The starting design was a 72-residue minibinder of three helices and a short tail, set against a cupin 2 conserved barrel domain protein from Pseudonocardia.

Target: MSVARSAEVRSAEVRSAEVRSAEVRSAEARSAEVRSAEVRSAAVRGAVVRDGEARRTETPNAVMTTFASPTLGGAAQALWQVEMAPGASGPVHVMDAEQIWRAVAGGATVHLGGVDEGEDVPLAPGDTVVLPAGLVRRIEADPDAGFTAVVTGAGGARACVPGGEPVVPGWIS

Starting binder: DDKWKKRAEELEEQVKSMKKRFERLKASGKANKRNRESAKFLQEALEAADKTDDPKIKARILAQALMAFFPG

Predicted structure:
């Protein structure tokens, strides 16, 4: 293809070269502008994770539904729902990052501290508990109503039972 | 050395404690299908752990069983 920068007759060529250069720069600017706008638009608005894209993880005790995480929406934090069956009880454990639990339905008891010590804190719908990193905890769902909560914490946070190895729960990754 | 024996003992106590909570629900008539399956799962883990003399393997079996019950 003819190069827009080819030299031509002095007066007309200078004008023609300026026009061709402007057209090339304009086309390149439009292409870069479109790509820049697409990137800026995504960064400004963030990512949308639709309800149908949520990741479901089922365990014997509970169903976790991940709404956002590092692998779902590219979030540094994770946001998920926990649904514990009536009478479900989790192990004593720690997380290496802070979690915030917002109770939505049913009820639970949060046992703070070790197996033989600590404080029992009841949660009812509307209550919010902040669980610092390193805090030993256990969660027990109401034996009749079960427990549903929305939880947030660092994406990729690791859980550990005393005596075990740290792992990233699948619903946080 | 003895650190793995201590770890296995701690993990075993945790599994037994969790299993006991589900057994109390069963005795009270409040246990649902998931609670009964949970008690069975934990009992099977205890039995598997008892089949090894290696405290590191025992600890692994018991820790994996507890991790199946992380609620979030």
């Amino acid at each position: 293809m003819s190069v827009a920068r080819s030299a031509e007759v002095r007066s007309a060529e200078v004008r023609s070269a300026e026009v061709r250069s402007a057209e090339v720069r304009s086309a390149e600017a439009r292409s870069a502008e479109v790509r820049s706008a697409e990137v800026r638009s995504a960064a400004v608005r963030g990512a949308v994770v639709r309800d149908g894209e949520a990741r479901r993880t089922e365990t014997p005790n509970a169903v976790m539904t991940t709404f956002a995480s590092p692998t779902l929406g590219g979030a540094a934090q994770a946001l998920w729902q926990v649904e514990m069956a009536p009478g479900a009880s989790g192990p004593v454990h720690v997380m290496d990052a802070e979690q915030i639990w917002r109770a939505v339905a049913g009820g639970a008891t949060v046992h703070l501290g070790g197996v033989d010590e600590g404080e029992d804190v009841p949660l009812a719908p509307g209550d919010t508990v902040v669980l610092p990193a390193g805090l030993v905890r256990r969660i027990e769902a109401d034996p009749d109503a079960g427990f549903t909560a929305v939880v947030t914490g660092a994406g990729g946070a690791r859980a550990c039972v005393p005596g075990g190895e740290p792992v990233v729960p699948g619903w946080i990754s | 050395d003895d650190k793995w024996k201590k770890r296995a003992e701690e993990l075993e106590e945790q599994v037994k404690s969790m299993k006991k909570r589900f057994e109390r629900l069963k005795a009270s008539g409040k246990a649902n299908k998931r609670n009964r399956e949970s008690a069975k799962f934990l009992q099977e883990a205890l039995e598997a752990a008892d089949k090894t003399d290696d405290p590191k393997i025992k600890a692994r079996i018991l820790a994996q069983a507890l991790m199946a019950f992380f609620p979030g």

The binder's first helix lay along the target's loops at G87 to P91 and P162 to G163, while its second reached the target's E58 and P86. The third helix and tail brought L66, F69, F70 and P71 against a largely nonpolar target surface that included P60, M84, P91, V161 and W171. All structures here were computed, and every verdict on binding is a prediction, not a measurement. Each design was built from, and compared with, the best one so far, called the incumbent.

## Design 1: helix 1 and the tail

L11Q+P71M+G72Y was predicted to be damaging. Q11 traded contact with the target's G163 for a backbone hydrogen bond at neighboring P162. In the tail, M71 reached the target's A62, while Y72 lay against H93 and swapped a backbone bond to Q99 for one to W171. The binder shifted, perhaps to accommodate the bulkier tail, and its R21 lost a hydrogen bond to the target's S89.

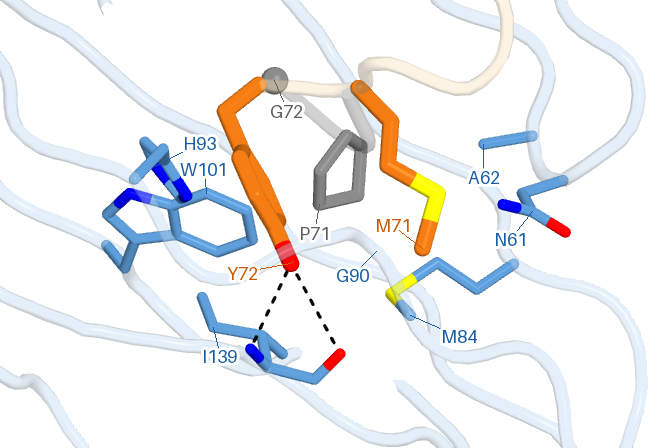
P71M+G72Y near the target's A62, M84, G90 and H93, with old side chains in gray, new ones in orange and target residues in blue. These views use one predicted model apiece and draw its polar contacts as dashes; the description keeps to bonds found in a majority of the models.

## Design 2: an aromatic in each helix

Q14Y+R34Y+L66W ranked far lower. Gone were the side chains that had hydrogen-bonded to the target's P162 backbone, paired with its E58 and rested against its P91 and V161. The rings may have been too bulky, but the binder could not be placed reliably, so the cause stayed open.

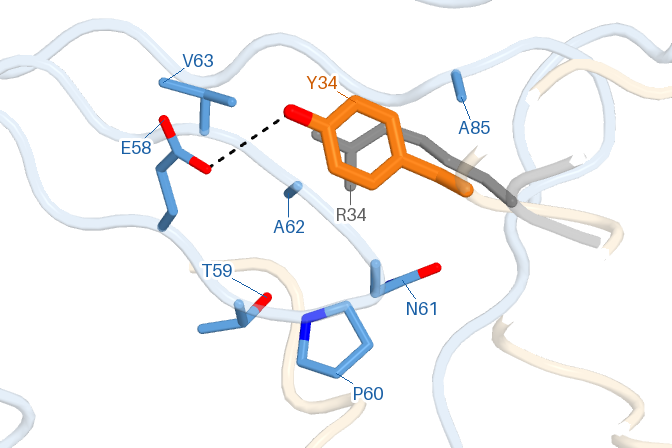
R34Y beside the target's E58, T59, P60 and A85.

## Design 3: positions 25, 32 and 72

L25N+N32A+G72L ranked below the incumbent. A32 gave up asparagine's hydrogen bond to the target's P86 backbone, though N25 supplied one instead. L72 touched the target's W101 but no longer bonded to Q99. The binder's K30 and R34 also lost their salt bridges, so the new contacts apparently did not cover the losses.

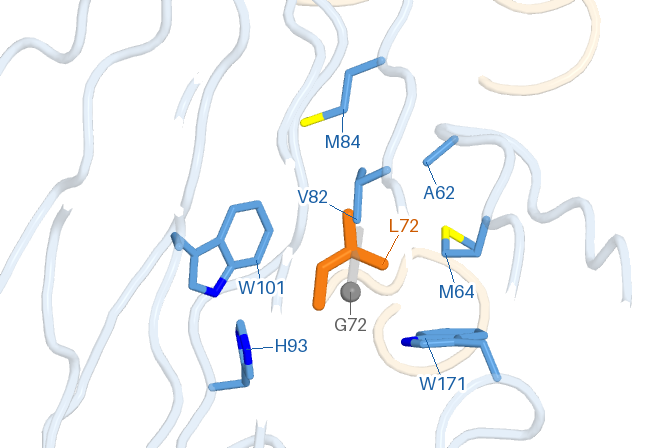
G72L among the target's V82, M84, H93, W101 and W171.

## Design 4: position 34 alone

R34L was predicted to be advantageous and became the incumbent. Arginine had formed a salt bridge with the target's E58 and a hydrogen bond to its T59 backbone. Leucine instead nestled against E58 and P60, and the binder's F22 also reached that proline. Exposed salt bridges often yield little because water competes for both partners, so covering the proline ring was plausibly the better bargain.

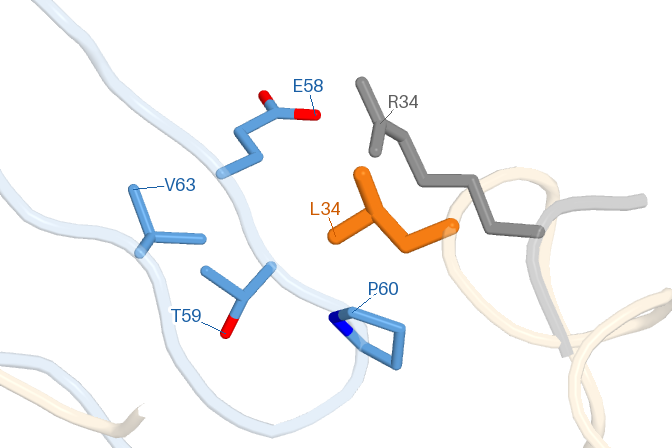
R34L by the target's E58, T59 and P60, with the old binder laid onto the new pose.

## Design 5: two valines

Q14V+A63V was predicted to be severely damaging, and the model found no dependable placement for it. In the incumbent, Q14 hydrogen-bonded to the target's V92 backbone, which a valine side chain cannot do. A63 sat against the target's V161 and G163, where branching might crowd the loop. Either mutation could have been responsible.

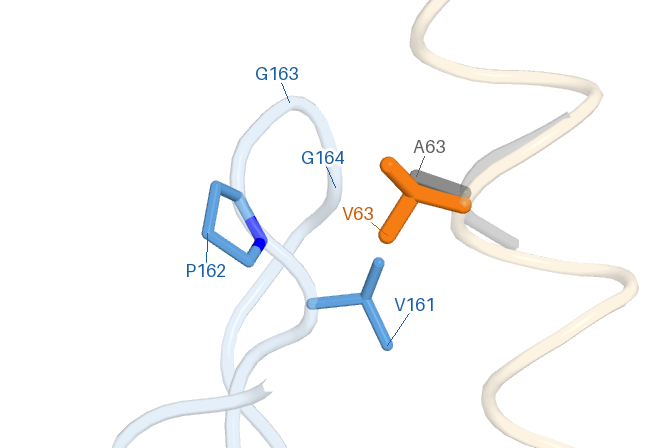
A63V near the target's V161 to G164, with the variant laid onto the earlier design's pose.

## Design 6: an isomer at position 66

L66I alone ranked far lower. Isoleucine still touched the target's P91 and V161, so the local contacts did not explain the drop. Elsewhere, the binder's W4, M18 and F22 lost contacts while R7 and L11 gained some. Isoleucine branches closer to the backbone than leucine, which may have altered how the helices settled onto the target.

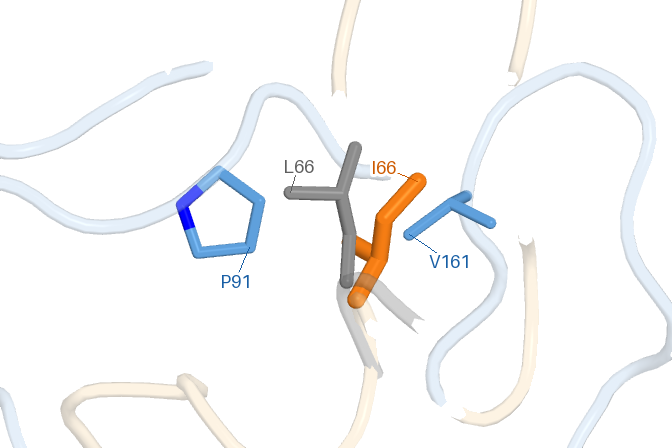
L66I against the target's P91 and V161.

## Design 7: the C-terminal end

F69V+F70W+G72F fell far below the incumbent and yielded no trustworthy pose. F69 had covered the target's P60, F70 had filled the space among P91, H93, V161 and W171, and G72's backbone had bonded to W80 and W171. Shrinking the first while enlarging the others may have spoiled a close fit.

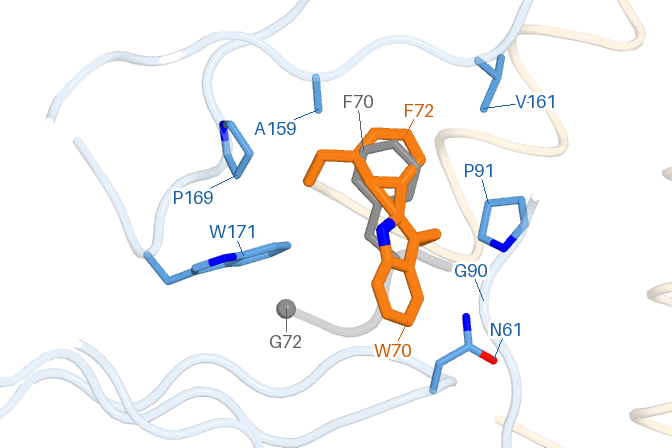
F70W+G72F near the target's P91, V161 and W171.

## Design 8: positions 21 and 63

The prediction for R21H+A63K was strongly damaging. R21 had hydrogen-bonded to the target's N61 and the backbone of S89, whereas the shorter histidine bonded to the backbone of G87. K63 only grazed the target loop that alanine had sat against. The binder moved, and its F22 and L34 lost contact with the target's P60 and E58, respectively.

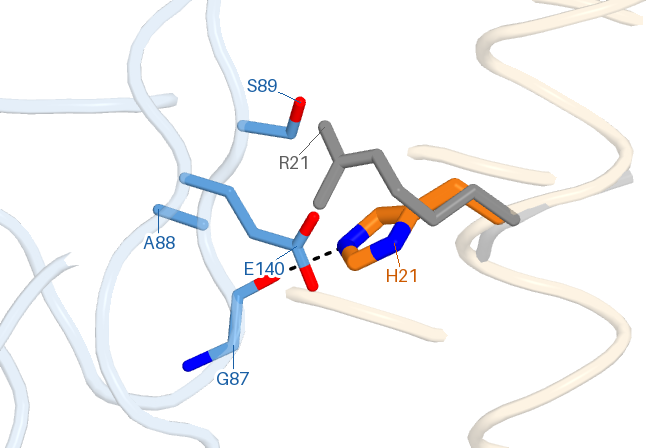
R21H by the target's G87, S89 and E140, with the old binder laid onto the new pose.

## Design 9: positions 10 and 70

E10D+F70I ranked higher and took over as incumbent. Position 10 only brushed the target's V115 with either acid. I70 kept phenylalanine's contacts with the target's P91, H93, V161 and W171, plus the backbone bond to T59, losing just A159. A more compact hydrophobe may have fitted this hollow more comfortably, although neither mutation was tested alone.

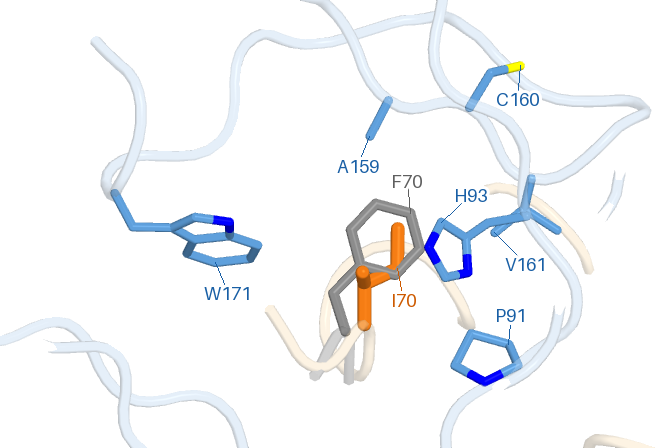
F70I among the target's P91, H93, A159, V161 and W171.

## Design 10: helices 2 and 3

N35Q+A63Q+F69M was predicted to be highly damaging. Q35 gained a hydrogen bond to the target's P60 backbone, and M69 touched both P60 and P91. Q63 left the target's V161 and G163 for G164 and E165, while the binder's Q14 lost its hold on the target's V92. The new bonds and contacts may have come at the expense of helix 1's seating.

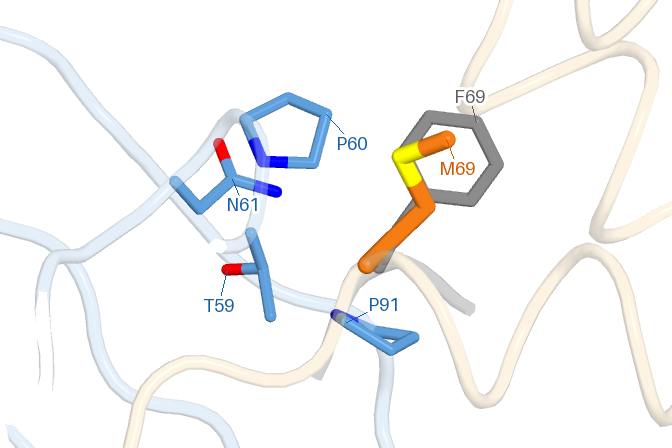
F69M beside the target's P60, N61 and P91.

## Design 11: positions 34 and 70

L34F+I70A ranked much lower. F34 met the target's A85 instead of E58, and the binder's F22 came away from the target's P60. A70 scarcely reached the target's P91, H93 and W171. An underfilled hollow was a likely cost, though the ring at 34 may have contributed.

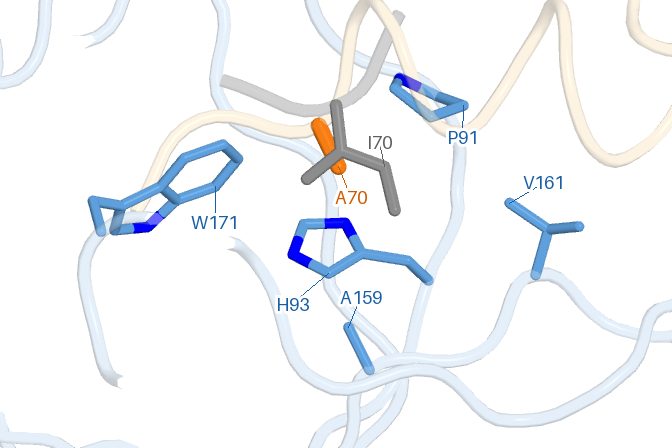
I70A facing the target's P91, H93, V161 and W171.

## Design 12: helix 3 and the tail

R60K+A63W+P71V was also predicted to be very damaging. The binder's K60 did not maintain arginine's salt bridge to the target's E165. V71 added contacts with the target's N61 and A62, but I70 lost touch with V161. W63, like glutamine before it, lay against the target's G164 and E165, suggesting that larger side chains could not occupy alanine's spot.

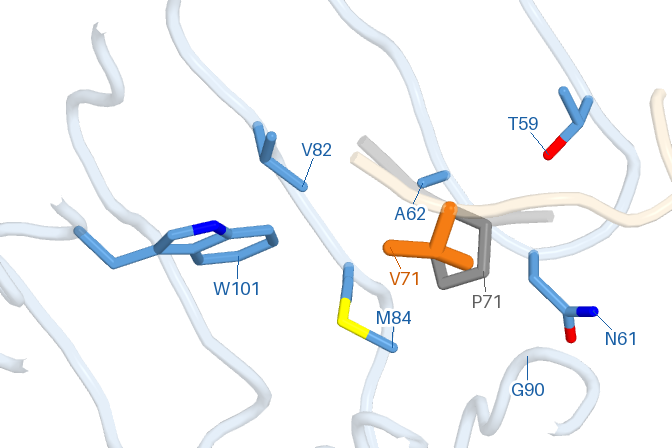
P71V near the target's N61, A62, M84 and G90.

## Design 13: positions 6 and 70

K6Y+I70D landed far beneath the incumbent. K6 had been only marginally in reach of the target's D116, and tyrosine made no consistent contact. D70 retained the target's W171 but lost P91, H93, V161 and the backbone bond to T59. Placing a charge in a mostly nonpolar hollow was the likelier problem, since a carboxylate is costly to strip of water.

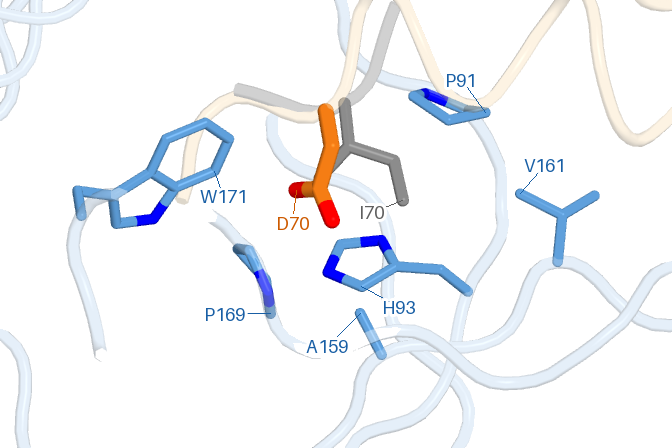
D70 from the I70D mutation, facing the target's P91, H93, V161 and W171.

## Design 14: two tyrosines

F22Y+A68Y ranked lower. Y22 stayed against the target's P60 and added a hydrogen bond to N61, while Y68, like alanine, only skimmed T59 and P60. These contacts offered no clear reason for the decline.

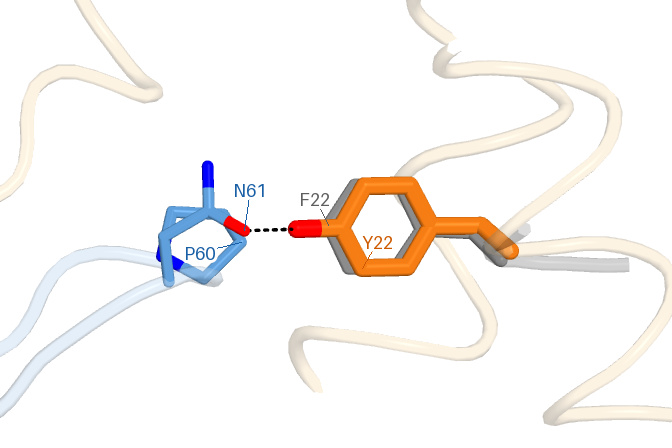
F22Y next to the target's P60 and N61.

## Design 15: positions 35, 38 and 67

N35Q+S38A+M67N was predicted to be advantageous and replaced the incumbent. Q35 both touched the target's P60 and hydrogen-bonded to its backbone, and A38 sat closer against that proline than serine had. N67 exchanged methionine's broad nonpolar contact for hydrogen bonds to the target's V161 and E165 backbone. Small amides suit exposed loop backbone, though the gain belonged to the mutations as a set. N35Q had also been in design 10, so it did not guarantee improvement.

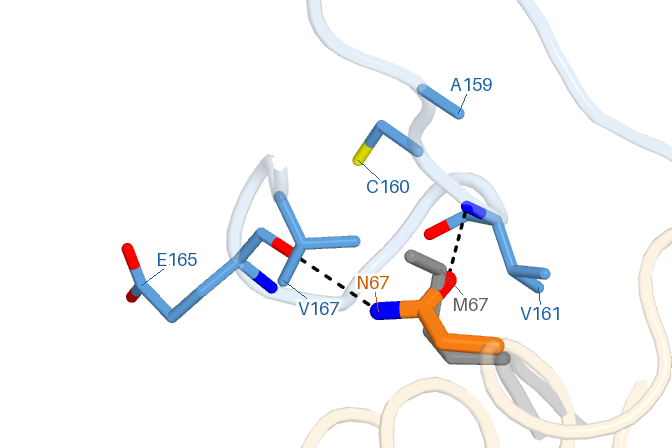
M67N along the target's C160, V161, E165 and V167.

## What the target wants

The best design overall was design 15, which carried E10D+R34L+N35Q+S38A+M67N+F70I. It ranked far higher than the start and had a confidently modelled interface.

Final binder: DDKWKKRAEDLEEQVKSMKKRFERLKASGKANKLQREAAKFLQEALEAADKTDDPKIKARILAQALNAFIPG

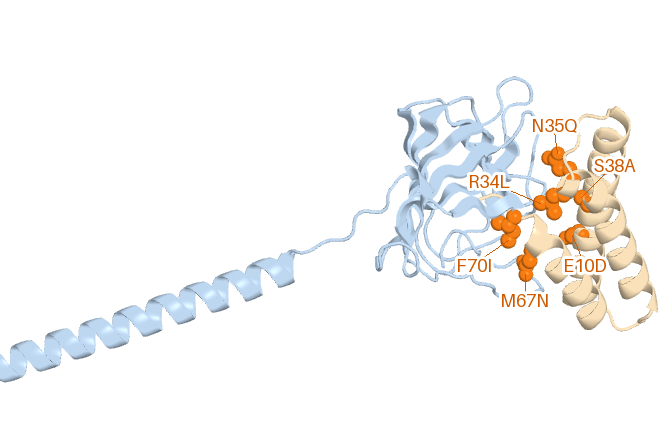
The whole final complex, with the target in pale blue, the binder in pale orange and side chains that differ from the start as orange spheres.

The predictions favored nonpolar cover for the target's P60, supplied by the binder's F22, L34, A38 and F69. Leucine at 34 was the only gain traced to a single mutation, and designs with aromatics there fared badly. The target's P91 and V161 were best served by leucine at binder position 66, where even isoleucine was costly. The adjoining hollow by H93 and W171 suited a medium hydrophobe such as I70, while designs with alanine, aspartate or tryptophan there ranked far lower.

Around that core, the favored design used polar side chains to meet the target's backbone: Q14 to V92, R21 to S89, Q35 to P60, Q64 to E165, and N67 to V161 and E165. The predictions also leaned toward keeping the binder's A63 small and its P71 and G72 unchanged. Every design that altered them ranked lower, although always alongside other mutations. Bulk at those positions, charge in the hollow and extra hydrogen bonds bought at the expense of fit were the things to avoid.